# Nanobody design against a BrnT family toxin

The target is a bacterial BrnT family toxin: MSAFEYDEAKSQANLEKHGISFSDAQAIWADPDALEVQARSEDEPRFLVIGMIGQKHWSAVVTYRGTITRLISVRRSRKSEVYLYES

The starting nanobody, numbered sequentially: QVQLVETGGGLVQPGGSLKLSCAASGSTSRLSIMGWYRQAPGKQRELVATMTIRGRIMSEDSVKGRFTISRDNAKNTVYLQMNSLKPEDTAVYYCNAAVRGRRLEEYWGQGTQVTVSS

All structures and binding outcomes here are computed predictions, and none has been checked by experiment.

## 1. R56→T

The starting design is our first reference. In its CDR2, R56 lies against target Y83, hydrogen-bonds to it through the binder backbone, and forms a salt bridge with target E86.

With threonine, predicted affinity is about the same, and the reference stands. T56 keeps the Y83 contacts but loses the salt bridge, which suggests that this charge pair is dispensable.

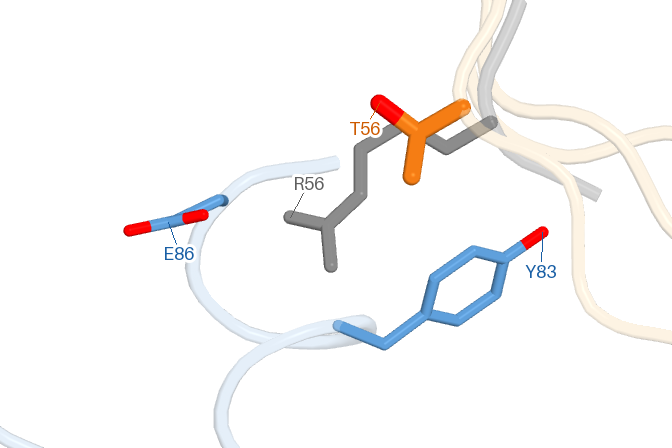
R56→T beside target Y83 and E86, with the old side chain in gray, the new one in orange and target residues in blue. Throughout, dashed lines are the polar contacts of just the one model drawn; some don't hold up in repeat predictions, and the text doesn't count them.

## 2. R102→K

Binder R102, in CDR3, makes a backbone-to-backbone hydrogen bond with E36 on a target strand.

Computed binding holds steady with lysine, so arginine stays. K102 makes the same bond, as expected for an interaction that uses no side-chain atoms.

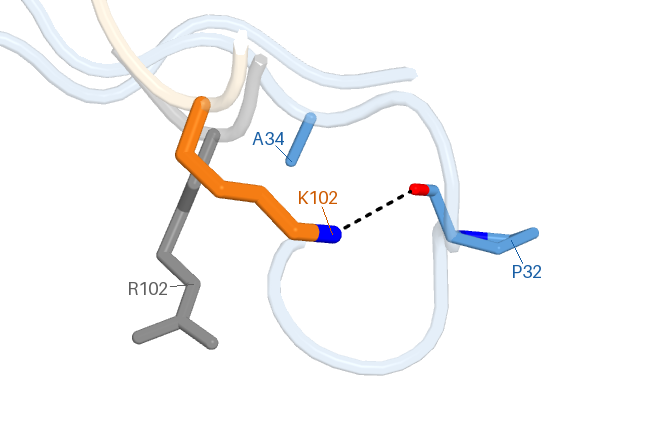
R102→K with target P32 and A34.

## 3. I57→L

In the binder's CDR2, I57 only grazes target Y83. This mutant replaces it with its isomer, leucine.

The two perform about equally in silico, and the reference is unchanged. L57 is just as peripheral, and its similar size and hydrophobicity probably let it fill the same role.

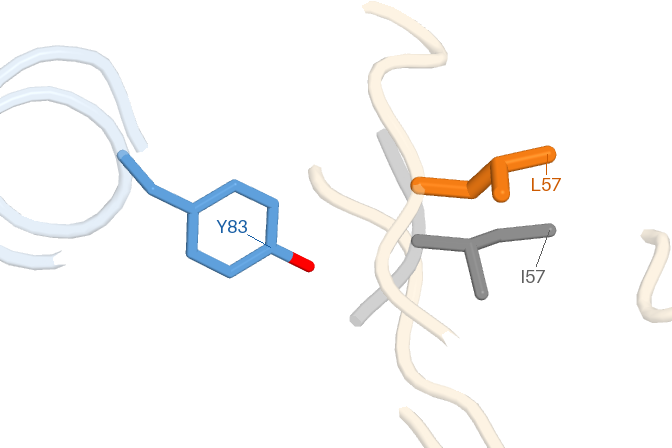
I57→L near target Y83.

## 4. R54→E

This swap reverses the charge of binder R54, a CDR2 residue in marginal contact with target E86.

Predicted affinity decreases sharply, and the swap is dropped. The mutant has no reliably modelled complex. A plausible cause is repulsion between the new glutamate and the target's acidic end, where E86 precedes the terminal S87.

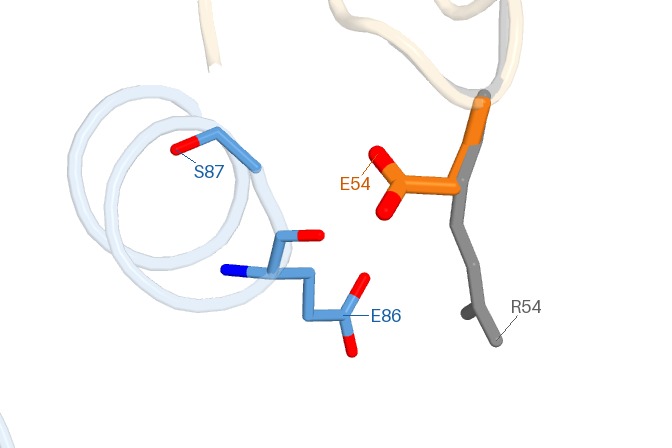
R54→E laid onto the reference pose, with target E86 and S87.

## 5. L104→A

Binder L104, in CDR3, nestles against target L35 and L84. Alanine cuts its side chain back to a methyl group.

The swap is predicted to weaken binding greatly, so leucine stays. The mutant cannot be placed with confidence. Alanine is probably too short to cover the hydrophobic patch where the target's strand and helix meet.

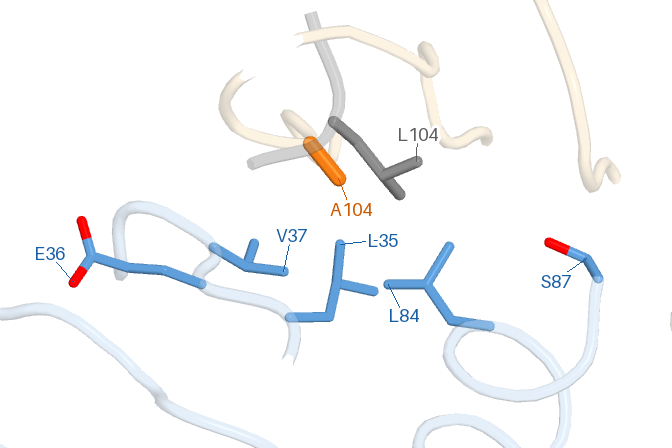
L104→A among target L35, E36, V37, L84 and S87.

## 6. R56→Y

Binder R56, which contacts target Y83 and pairs with target E86, now becomes tyrosine.

Computed binding goes down steeply, and the mutant is set aside with its binding mode uncertain. Losing the salt bridge is an unlikely explanation, because threonine loses it too. More likely, a broad, rigid ring fits poorly beside target Y83.

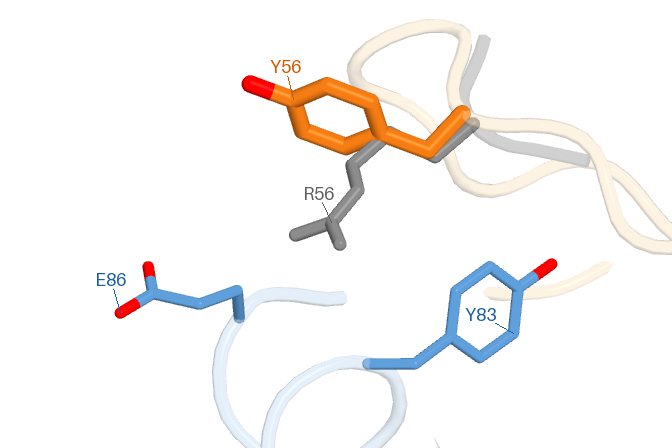
R56→Y with target Y83 and E86.

## 7. R102→A and R103→K

Two neighbors in the binder's CDR3 change together. R102 bonds to target E36 through the backbone, while R103 rests against target E36 and F47 and forms a salt bridge with that glutamate.

This mutant underperforms the reference in silico, and neither swap is kept. Its contacts are unresolved. Lysine may lack the flat surface that arginine offers target F47, or alanine may alter the loop, but the effects cannot be separated.

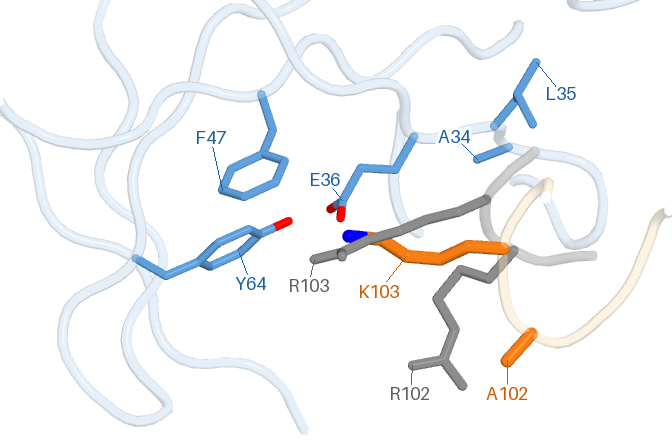
R102→A and R103→K laid onto the reference pose, with target A34, L35, E36, F47 and Y64.

## 8. M51→I

Binder M51, in CDR2, has minimal contact with target Y83. Isoleucine is also hydrophobic but branches close to the backbone.

Predicted affinity decreases, so methionine remains. No dependable pose emerges, and the old contact does not explain the loss. Branching may disturb the shape of CDR2.

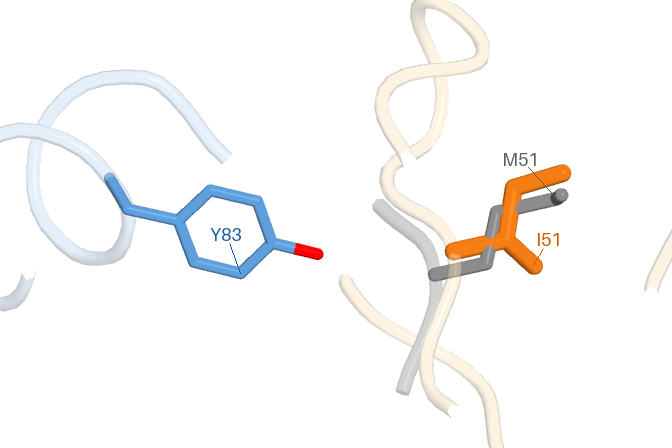
M51→I near target Y83.

## 9. I57→T

Here binder I57, at the fringe of target Y83, becomes the smaller and more polar threonine.

Computed binding goes down, and the swap is discarded. The mutant's placement is uncertain. Since leucine is tolerated, hydrophobic bulk here may support the binder's own structure.

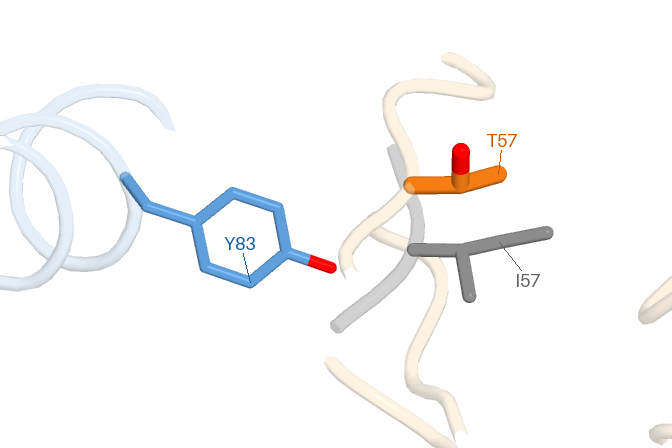
I57→T near target Y83.

## 10. R102→W

This mutant puts tryptophan at binder position 102, where arginine pairs its backbone with that of target E36.

Predicted affinity hardly moves, and the reference keeps arginine. W102 retains the backbone bond, lies against target A34, E36 and V49, and adds a hydrogen bond to E36. These extra contacts bring no evident gain, so the backbone pairing seems to matter most.

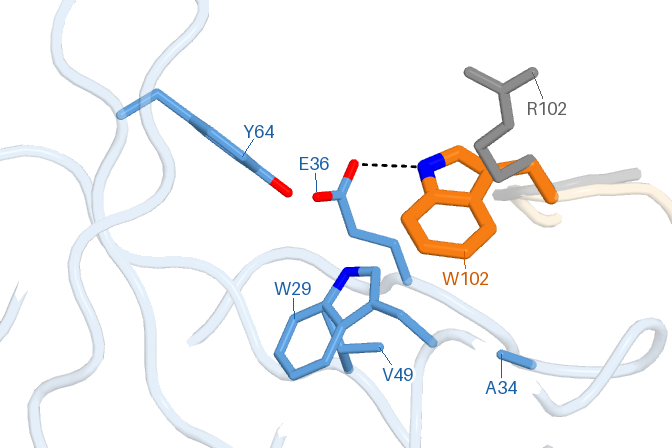
R102→W with target W29, A34, E36, V49 and Y64.

## 11. T52→D

Binder T52, in CDR2, sits against target Y83 and S87. Aspartate introduces a negative charge there.

The swap is predicted to strengthen binding, and this mutant becomes the reference. D52 keeps only the S87 contact, but other residues adjust. Binder R30 gains a salt bridge with target D33, and binder R54 settles against target E86. Binder S32 trades its packing against target S87 for a hydrogen bond to that residue's backbone, while binder T50 loses a hydrogen bond to target Y83. The benefit may come from this wider rearrangement.

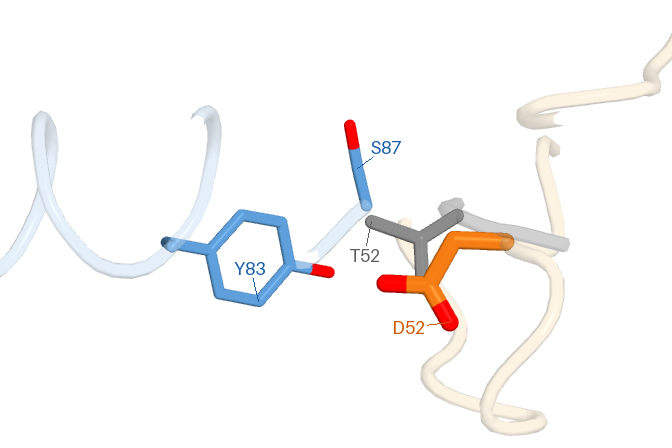
T52→D with target Y83 and S87.

## 12. I57→K

With D52 in place, binder I57 still only brushes target Y83. This time it becomes lysine.

The mutant underperforms by a wide margin in silico and is not kept. No trustworthy complex is predicted. Across leucine, threonine and lysine, the results worsen with polarity, which supports a structural role for a hydrophobic side chain.

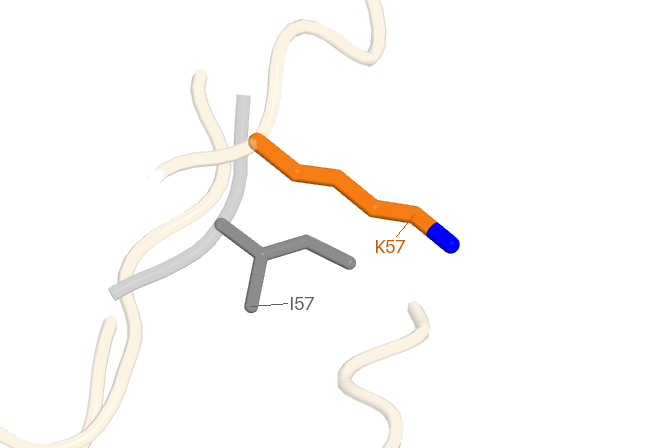
I57→K, with no target residue close enough to be drawn.

## 13. R56→K and R100→K

Two binder arginines become lysines. R56 lies against target Y83, hydrogen-bonds to its backbone and forms a salt bridge with target E86. R100, in CDR3, touches target L35 and hydrogen-bonds to the backbone of target D33 and Y85.

Predicted affinity increases, and both swaps join D52 in the reference. K56 keeps the packing and salt bridge, and bonds to target Y83 through its own backbone. K100 lies along target L35 and Y85 and hydrogen-bonds to the backbone of target L84, Y85 and S87.

Elsewhere, binder T50 and D52 gain contacts with target Y83, as does binder M58 with target S80. The contacts recently gained by binder R30, S32 and R54 disappear. The amino group of K100 plausibly suits the exposed carbonyls at the end of the target helix, but neither swap can be credited alone.

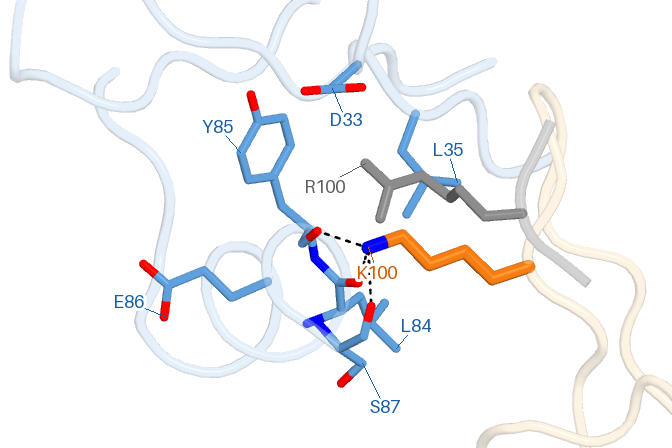
R100→K with target D33, L35, L84, Y85, E86 and S87.

## 14. G101→S

Binder G101, in CDR3, makes only glancing contact with target L35. Serine adds a small side chain.

Computed binding goes down, so glycine is retained. S101 is equally peripheral, leaving no explanation in the contacts. The loop may need a backbone conformation that glycine adopts more easily.

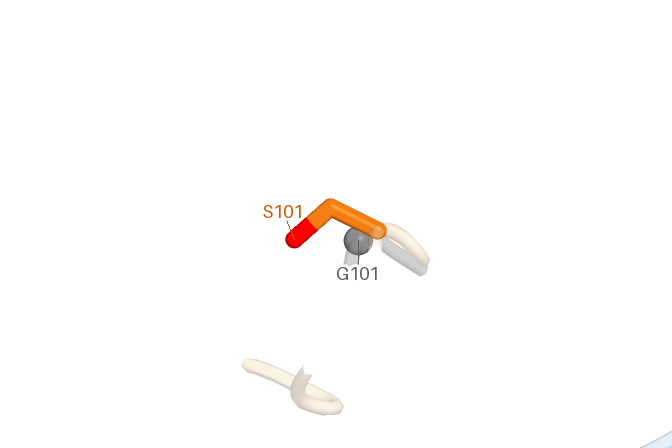
G101→S, with no target residue near enough to show.

## 15. T50→A

Binder T50, in CDR2, rests against target Y83 and hydrogen-bonds to it through the binder backbone. Alanine removes its hydroxyl and a methyl group.

This mutant outperforms the reference in silico and replaces it. A50 preserves both interactions, so the contacts do not explain the gain. A smaller, nonpolar side chain may seat the tyrosine ring more comfortably.

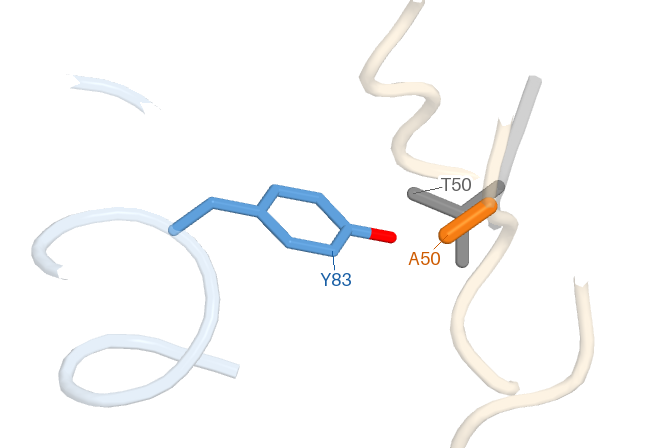
T50→A beside target Y83.

## 16. K100→M

Binder K100 touches target L35, Y85 and S87 and hydrogen-bonds to the backbone of target L84, Y85 and S87. Methionine has a similar shape but no charged amino group.

Predicted affinity decreases drastically, and lysine stays. The mutant has no convincing pose. Both arginine and lysine can donate hydrogen bonds to the target backbone from here, so losing a positively charged donor is the likely cause.

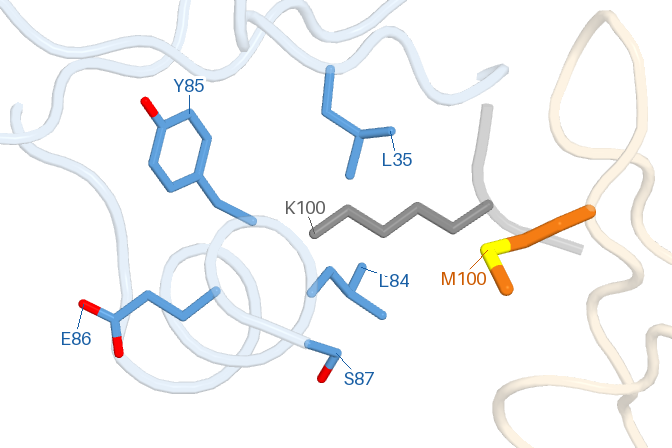
K100→M laid onto the reference pose, with target L35, L84, Y85, E86 and S87.

## What this target wants from a binder

The best design carries T50→A, T52→D, R56→K and R100→K. Its interface is confidently modelled, and it far outperforms the starting nanobody in silico.

Its sequence is: QVQLVETGGGLVQPGGSLKLSCAASGSTSRLSIMGWYRQAPGKQRELVAAMDIRGKIMSEDSVKGRFTISRDNAKNTVYLQMNSLKPEDTAVYYCNAAVKGRRLEEYWGQGTQVTVSS

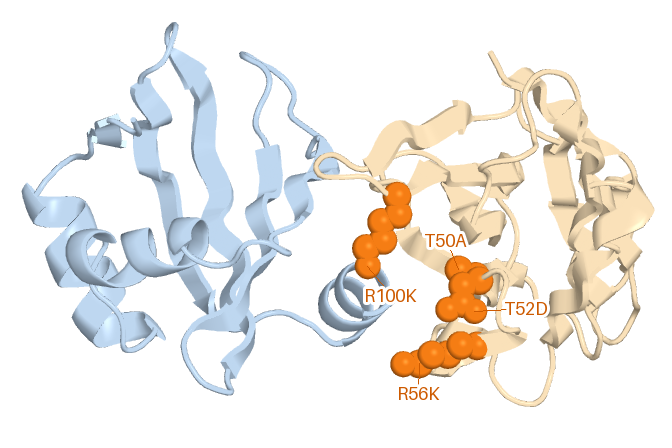
The whole final complex, with the target in pale blue, the binder in pale orange and side chains that differ from the start as orange spheres.

The predictions favor a CDR2 built around Y83 on the target helix. Binder A50, D52 and K56 hydrogen-bond to it through their backbones, while A50, K56 and M58 enclose it. The preferred side chains are a small one at binder position 50, aspartate at 52, and lysine, arginine or threonine at 56. Binder R54 and K56 also engage target E86, and binder I33 meets target S87.

In CDR3, the predictions favor a positive hydrogen-bond donor at 100, facing the end of the target helix, and a sizeable hydrophobic residue at 104, against target V37 and L84. The binder backbone at 102 and 104 pairs with target E36, and position 102 accepts arginine, lysine or tryptophan. Binder R103 appears worth keeping against target E36 and F47, although it is never changed alone.

The binder changes to avoid, by these predictions, are a negative charge at 54, tyrosine at 56, a nonpolar side chain at 100 and truncation at 104. Residues with little target contact matter too: the computed results favor keeping M51, G101 and a hydrophobic side chain at 57.